Designing an antibody against a bacterial DUF4926 domain-containing protein

The target sequence: MMNELNRFVLTEDLPEHGLSAGDLGTIVMVHQPEGDYSGPEGYTAEFTFLTGETRAVVDLRPDQVRPARDGEVARATKAA

The starting antibody Fv, with its heavy chain (HC) and light chain (LC) each numbered sequentially: VH: EVQLVESGGGLVQPGGSLRLSCAASGFTLSSYTMHWVRQAPGKGLEWVGAILPAKGRTNYADSVKGRFTISADTSKNTAYLQMNSLRAEDTAVYYCARLVLGPRAFILRYWGQGTLVTVSS VL: DIQMTQSPSSLSASVGDRVTITCRASQVIDDDLAWYQQKPGKAPKLLIYAADNLQSGVPSRFSGSGSGTDFTLTISSLQPEDFATYYCQQSYSGRRTFGQGTKVEIK

The predicted pose of the binder on its target:
């Protein structure tokens, strides 16, 4: 389970948002299932360009994200 | 009880501006994402955009990007849709809706009753 | 954006008929599809979520099926209150899109 402001790595492509597996994002909201629903938490996340401009804001399930690992670094690359 | 009430619709000339309000009750706006959806008379539903009120982050459909702005005032528990450079094709009933997390998906479960915007000479 | 195409755009049916409406996504969306019912002058009402899960309070004559790109809403025995317009909506991405709607009319 991740918390607000956690950095994460996207684990699958989201081509409708121009995002690829491996893209770095930030958790901006954690959701719990509404009322009578059950299941794991969900996230709203923001992906930014290196300039800081918002690239995408997407809703994600836990299986679409993983925590950043020790030694992983961001590298400039062109968006897909 | 979750309730959403849209207001601010009316008649406006092409090129004009209008601001819609979505007053929320029964929940704290900053805990959810809020969506705007419109429906032209006799036509289907069209997603307009969304806001994450706690952070002010927004998304827009291509048809309105650059002309419409979604904002929120969490102290008033209200979301807003600012519509500029209005065109005849923007004529629609505008709904706000609250996104919820279901078992396997995010769902637009709660909707307001809508407010009519007419763009006409 | 993910395009959602419904079929048919309208149909006429009698009370008691079995009604089937289809929805096709322009890309794989797994089972991240919702169905809504809308009556004139009213907001849309959620019927089905995650392709085949019935929302609480919705009559059991409504059912959904499908995954990937092809989805179906079925009304097993049409009732007078079911004359409405039905929309599918993908919830796979944050830029939600709706099908164009299917109007179900009394014959």
């Amino acid at each position: 389970m991740m918390n607000e402001l956690n950095r994460f790595v996207l684990t699958e492509d989201l081509p409708e948002h121009g995002l690829s597996a491996g893209d770095l994002g930030t958790i901006v909201m954690v959701h719990q299932p509404e009322g009578d629903y059950s299941g794991p938490e969900g996230y709203t996340a923001e992906f930014t360009f290196l300039t800081g401009e918002t690239r995408a804001v997407v809703d994600l399930r836990p299986d679409q994200v993983r925590p950043a690992r020790d030694g992983e670094v961001a590298r400039a690359t062109k968006a897909a | 009880e979750v309730q959403l009430v849209e207001s601010g619709g009316g008649l406006v000339q092409p090129g004009g501006s209008l601001r819609l309000s979505c007053a929320a009750s029964g929940f704290t706006l900053s805990s959810y994402t809020m969506h705007w959806v419109r429906q032209a008379p006799g036509k289907g539903l069209e997603w307009v955009g969304a806001i994450l009120p706690a952070k002010g982050r927004t998304n827009y459909a291509d048809s309105v990007k650059g002309r419409f702005t979604i904002s929120a005032d969490t102290s008033k528990n209200t979301a807003y849709l600012q519509m500029n450079s209005l065109r005849a094709e923007d004529t629609a009933v505008y709904y706000c809706a609250r996104l919820v997390l279901g078992p396997r998906a995010f769902i637009l479960r709660y909707w307001g009753q809508g407010t009519l915007v007419t763009v006409s000479s | 954006d993910i395009q959602m195409t419904q079929s048919p755009s309208s149909l006429s049916a009698s009370v008691g008929d079995r009604v089937t409406i289809t929805c096709r996504a322009s890309q794989v969306i797994d089972d991240d599809l919702a169905w809504y019912q809308q009556k004139p002058g009213k907001a849309p009402k959620l019927l089905i979520y995650a392709a085949d899960n019935l929302q609480s309070g919705v009559p059991s004559r409504f059912s959904g099926s499908g995954s990937g790109t092809d989805f179906t809403l079925t009304i097993s025995s049409l009732q007078p209150e079911d004359f409405a317009t039905y929309y599918c909506q993908q919830s796979y991405s944050g830029r939600r899109t709706f099908g164009q709607g299917t109007k179900v009319e009394i014959k």

All structures and outcomes here are computed predictions, and none has been confirmed by experiment.

What does HC R57->L do to a CDR-H2 arginine that rests against target E46 and V57 and forms a salt bridge with E46? Computed binding goes up, and this becomes the best design so far. The leucine gives up the salt bridge, but stays against both residues and also reaches target V28. Covering these valines with a nonpolar side chain probably matters more than pairing the charges.

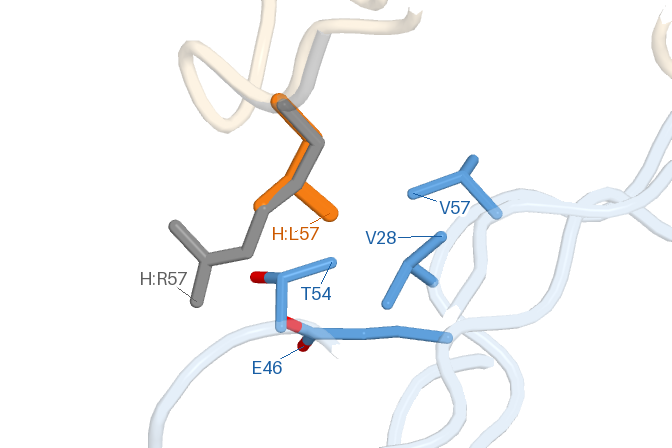
HC R57->L beside target V28, E46 and V57, with the old side chain gray, the new one orange and target residues blue. The close-ups each come from a single predicted structure, whose polar contacts are dashed; only those that persist from model to model count as bonds in the text.

How does LC Y49->V fare, replacing a framework tyrosine that lies against target Y37? The prediction hardly moves, so the tyrosine stays. Valine only grazes Y37, while HC K55 picks up a contact with target V28. The tyrosine pairing seems dispensable, unless that gain offsets its loss.

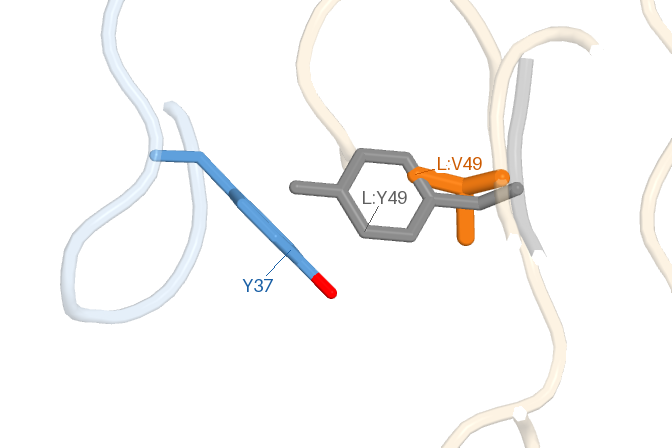
LC Y49->V beside target Y37.

What comes of HC L57->R + HC L99->Y, when L57 covers target V28, E46 and V57, and L99 in CDR-H3 just brushes target D59? The pair comes out far behind in the prediction and is dropped. The model can no longer place the antibody reliably. Since the starting design docks with arginine at 57, suspicion falls on the tyrosine, which may be too bulky for its position.

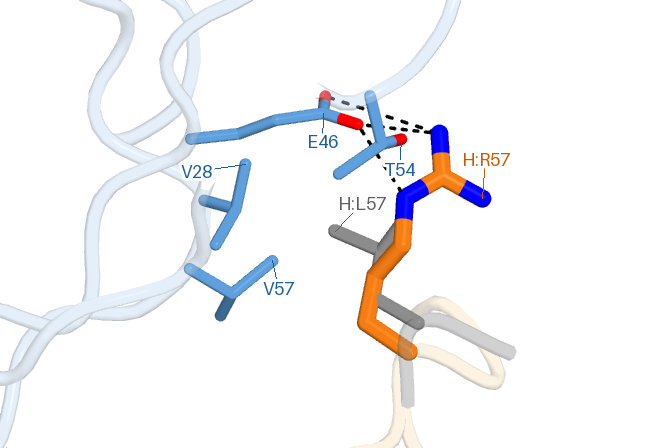
HC L57->R beside target V28, E46 and V57.

The next step is HC L101->D + HC F106->Y, both in CDR-H3. L101 nestles against target H31, Q32, P33 and E41 and shares a backbone hydrogen bond with target E34, while F106 sits on target H31, G42 and D59. What follows? Computed binding falls sharply, and neither mutation is kept. No dependable pose remains. The aspartate may be repelled by the nearby glutamates, or the tyrosine's hydroxyl may lack room, but this step cannot separate the two.

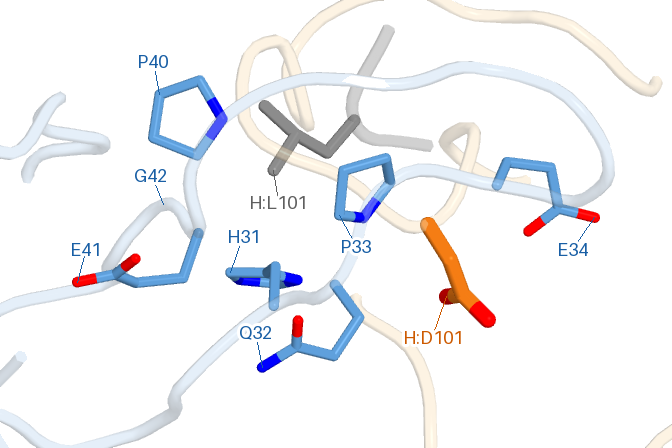
HC L101->D overlaid on the earlier design's pose, with target H31, Q32, P33, E34 and E41.

And HC A105->F, at a CDR-H3 position with no lasting contact to the target? It is about as good a predicted binder, and the alanine stays. The ring finds no steady partner either, which suggests that bulk here adds little to the interface. A salt bridge appears elsewhere, between LC D30 and target R61, without shifting the result.

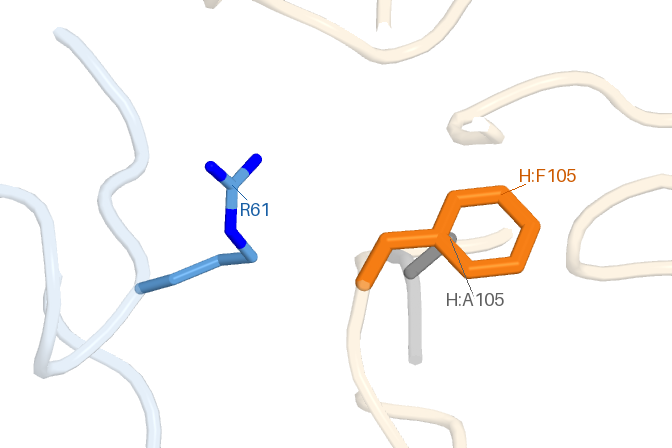
HC A105->F with target R61.

What happens with HC R98->G + HC F106->H, where R98 in CDR-H3 forms a salt bridge with target E34 and F106 rests on target H31, G42 and D59? This is a much poorer predicted binder, and it is set aside. Its position on the target is uncertain. Glycine removes a charge pair and may loosen the loop, while histidine is smaller and more polar than phenylalanine. Either could be responsible.

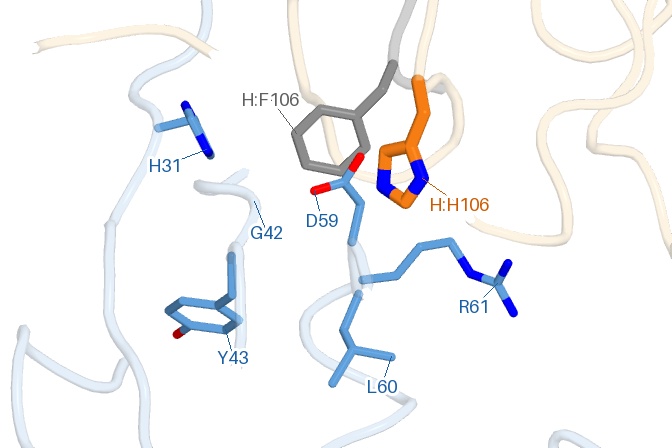
HC F106->H beside target H31, G42 and D59.

How about HC L52->T, changing a CDR-H2 leucine that leans on target V28 and M29? The prediction is essentially level, and leucine is retained. Threonine holds on to M29 alone, and HC K55 takes up contact with V28, perhaps making up the difference. Farther away, LC I2 replaces LC S93 against target E16.

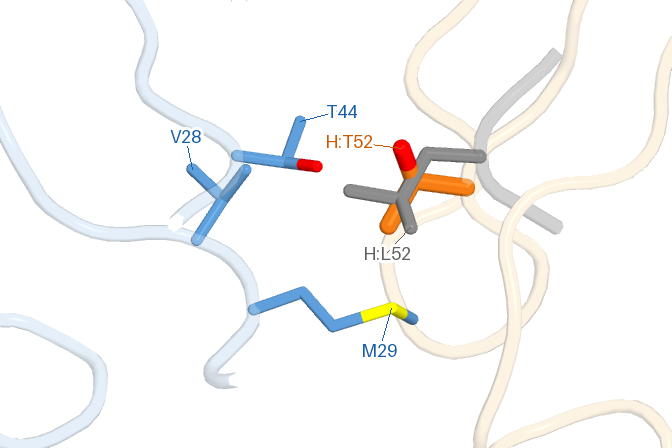
HC L52->T beside target V28, M29 and T44.

What is the effect of HC Y32->F, on a CDR-H1 tyrosine that only skims target M29 and E34? Computed binding stays about where it was, so the mutation is not adopted. Phenylalanine skims the same residues, and the missing hydroxyl apparently contributed little.

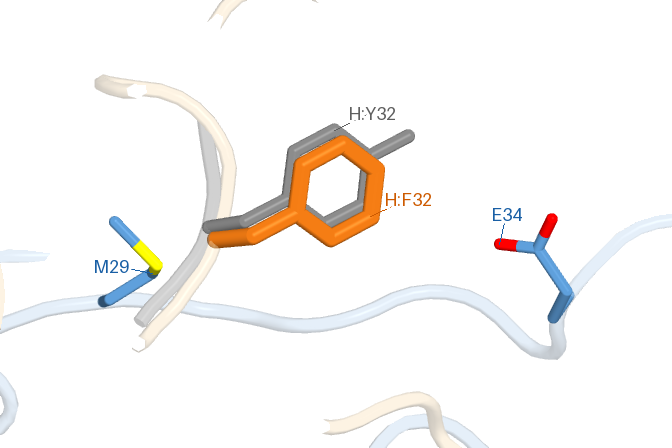
HC Y32->F beside target M29 and E34.

Next door, HC S31 lightly touches target M29, so what does HC S31->D bring? It comes out neither ahead nor behind in the prediction, and the serine stays. Aspartate makes the same faint contact. This position probably lies too near the rim of the interface for a charge to matter much.

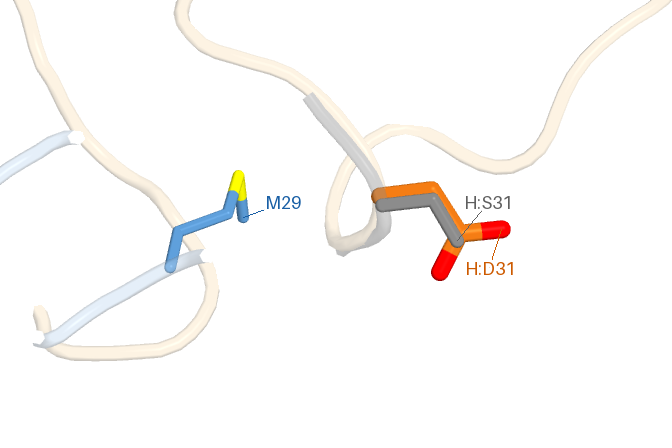
HC S31->D beside target M29.

What does HC F106->E do alone, in place of the ring on target H31, G42 and D59? Computed binding drops steeply, and the mutation is rejected. The model settles on no trustworthy pose. Glutamate removes a flat nonpolar surface and would put a negative charge near D59, both plausible costs.

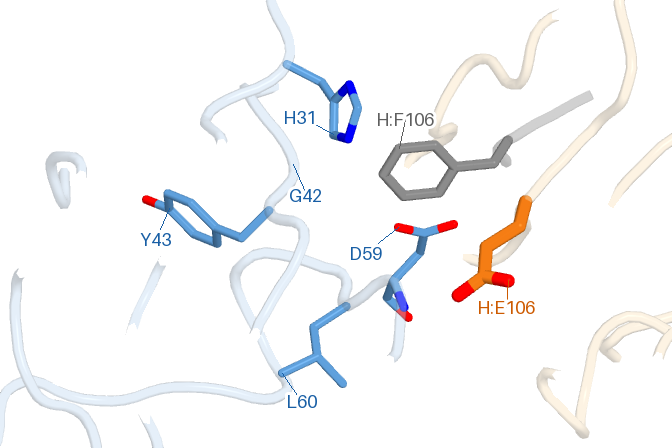
HC F106->E beside target H31, G42 and D59.

And what of HC F106->Q, an uncharged replacement for the same ring on target H31, G42 and D59? It lands far behind in the prediction, again without a reliable pose, and phenylalanine stays. Charge repulsion therefore cannot be the whole story at this position. Losing the ring is the likelier common cause.

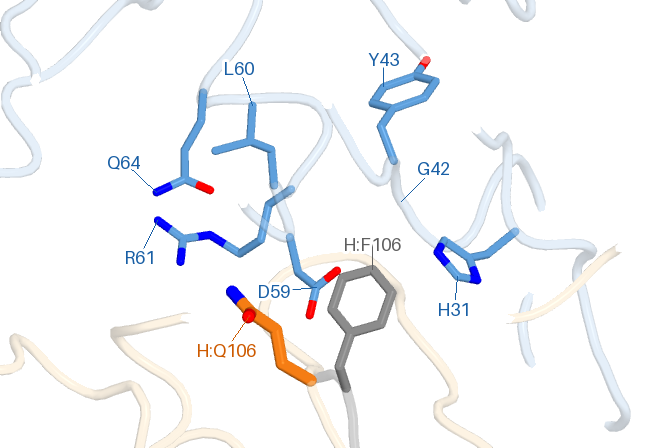
HC F106->Q beside target H31, G42 and D59.

How does HC T33->R + LC D32->R turn out? HC T33 in CDR-H1 barely reaches target H31 and T44. LC D32 in CDR-L1 pairs with target R61 in the starting design, but has no steady contact in the best design so far. The result is a better predicted binder, and both mutations carry forward. HC R33 forms a salt bridge with target D59, while LC R32 lies against target R61 despite their like charges. The salt bridge is the more natural explanation, though this step alone cannot assign the credit.

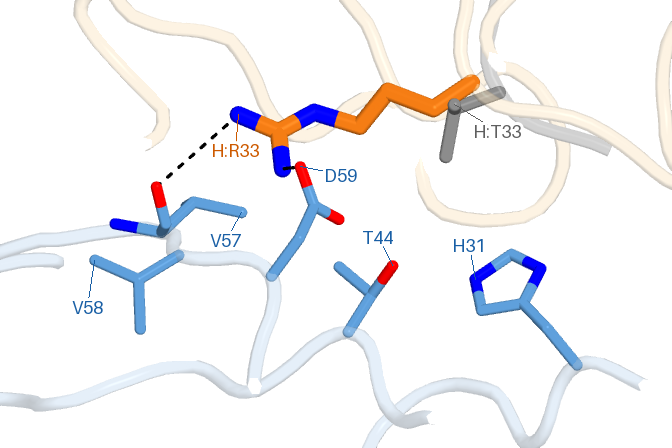
HC T33->R beside target H31, T44 and D59.

What follows from HC R33->K + HC P103->L, with R33 paired to target D59 and P103 in CDR-H3 resting on target Y37? Computed binding is roughly unchanged, and neither is taken up. Lysine keeps the salt bridge, suggesting that either positive side chain can serve. L103 trades the Y37 contact for a backbone hydrogen bond to target S38, and HC V100 and HC R109 engage Y37 instead. LC D30 pairs with target R61, but HC L101 loses its backbone bond to target E34. These shifts may simply cancel.

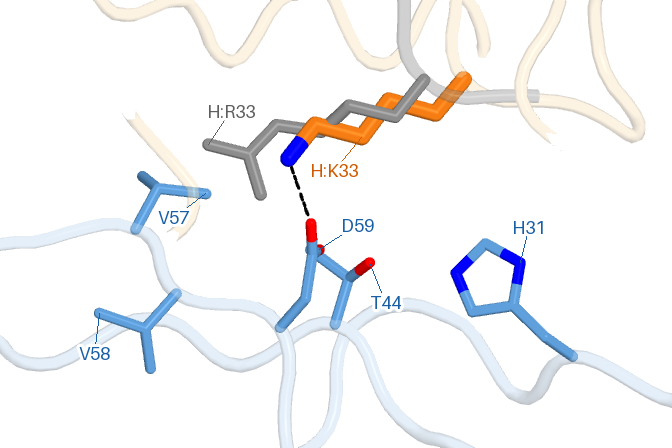
HC R33->K beside target H31, T44 and D59.

LC R32 sits against the like-charged target R61, so what does LC R32->G do? The prediction shows no real change, and the arginine remains. Glycine makes no lasting contact. The side chain evidently offers little net benefit, which points to HC R33 as the source of the earlier gain.

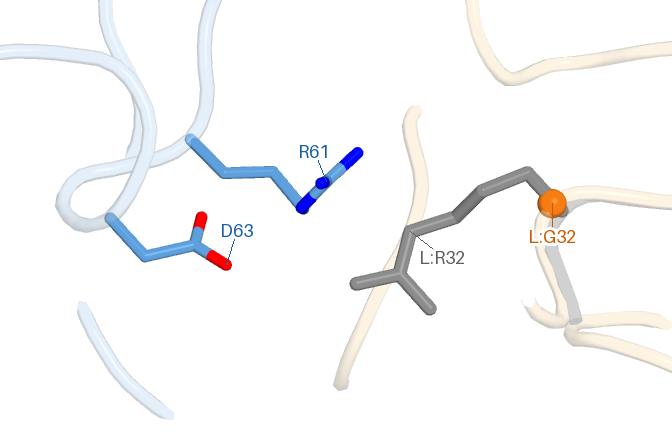
LC R32->G near target R61 and D63.

What about LC R32->S, a small polar substitute for that arginine beside target R61? It is an equally good predicted binder, near enough, and R32 again stays. Serine only brushes R61. With arginine, glycine and serine faring alike, this position appears tolerant.

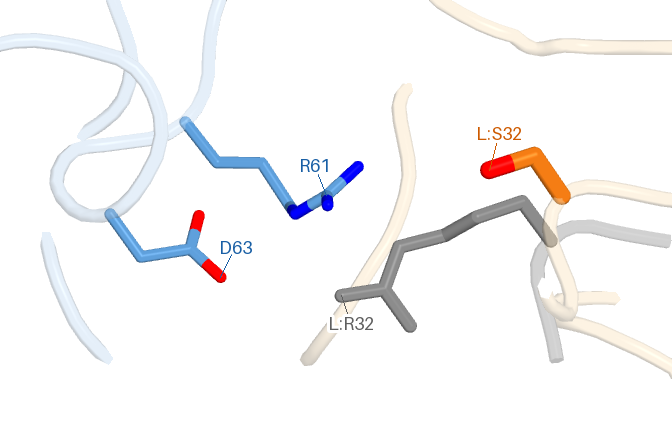
LC R32->S near target R61 and D63.

How does HC F106->L fare, now that the ring touches target L60 as well as H31, G42 and D59? It is a far poorer predicted binder and is discarded. No convincing pose emerges. Leucine is nonpolar, so greasiness alone does not seem to be enough. Together with the other replacements, this suggests that the site needs the size and flat shape of phenylalanine.

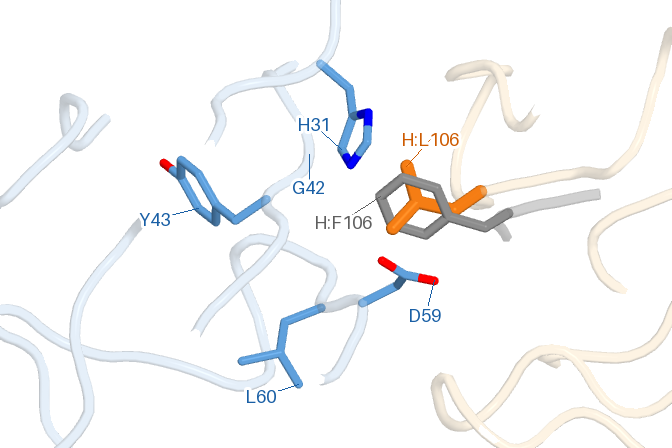
HC F106->L beside target H31, G42, D59 and L60.

What does LC G94->T do in CDR-L3, where the glycine's backbone forms a hydrogen bond with target H17? It comes out ahead in the prediction and is kept. Threonine hydrogen-bonds to both the side chain and the backbone of target D59. LC S93 now bonds to H17, and HC N59 regains a bond to the backbone of target V57. A small hydroxyl side chain probably helps by anchoring the loop to this strand of the target.

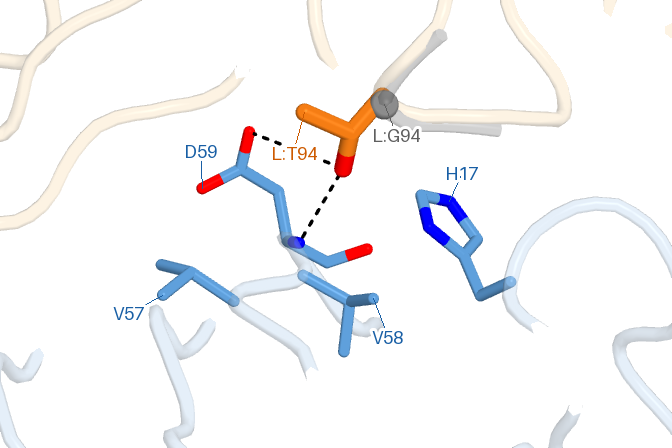
LC G94->T beside target H17, V57 and D59.

The best design overall carries HC T33->R + HC R57->L + LC D32->R + LC G94->T. It comes out far ahead of the start in the prediction, with a confidently modelled interface.

Its sequence: VH: EVQLVESGGGLVQPGGSLRLSCAASGFTLSSYRMHWVRQAPGKGLEWVGAILPAKGLTNYADSVKGRFTISADTSKNTAYLQMNSLRAEDTAVYYCARLVLGPRAFILRYWGQGTLVTVSS VL: DIQMTQSPSSLSASVGDRVTITCRASQVIDDRLAWYQQKPGKAPKLLIYAADNLQSGVPSRFSGSGSGTDFTLTISSLQPEDFATYYCQQSYSTRRTFGQGTKVEIK

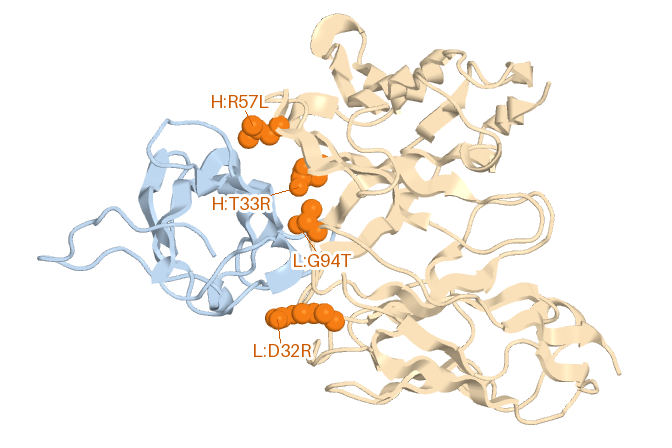
The whole final complex, with the target pale blue, the antibody pale orange and the side chains that differ from the start as orange spheres.

So what does this target want from a binder? The predictions favor phenylalanine at HC 106, lying across target H31, G42, D59 and L60. Around target D59 they favor a positive side chain at HC 33 and a small hydrogen-bonding one, threonine, at LC 94. Over target V28 and V57 they prefer leucine at HC 57 to arginine, even at the price of a salt bridge.

HC L101, along target H31 to E34, and HC R98, paired with E34, also look worth keeping, although each is only ever changed together with F106. There is more freedom at HC 31, 32, 52 and 105 and at LC 32 and 49, where the substitutions tried make little difference. The predictions argue most strongly against polar, acidic or aliphatic replacements for HC F106. More tentatively, they argue against tyrosine at HC 99 and against an acidic side chain at HC 101, among the target's glutamates.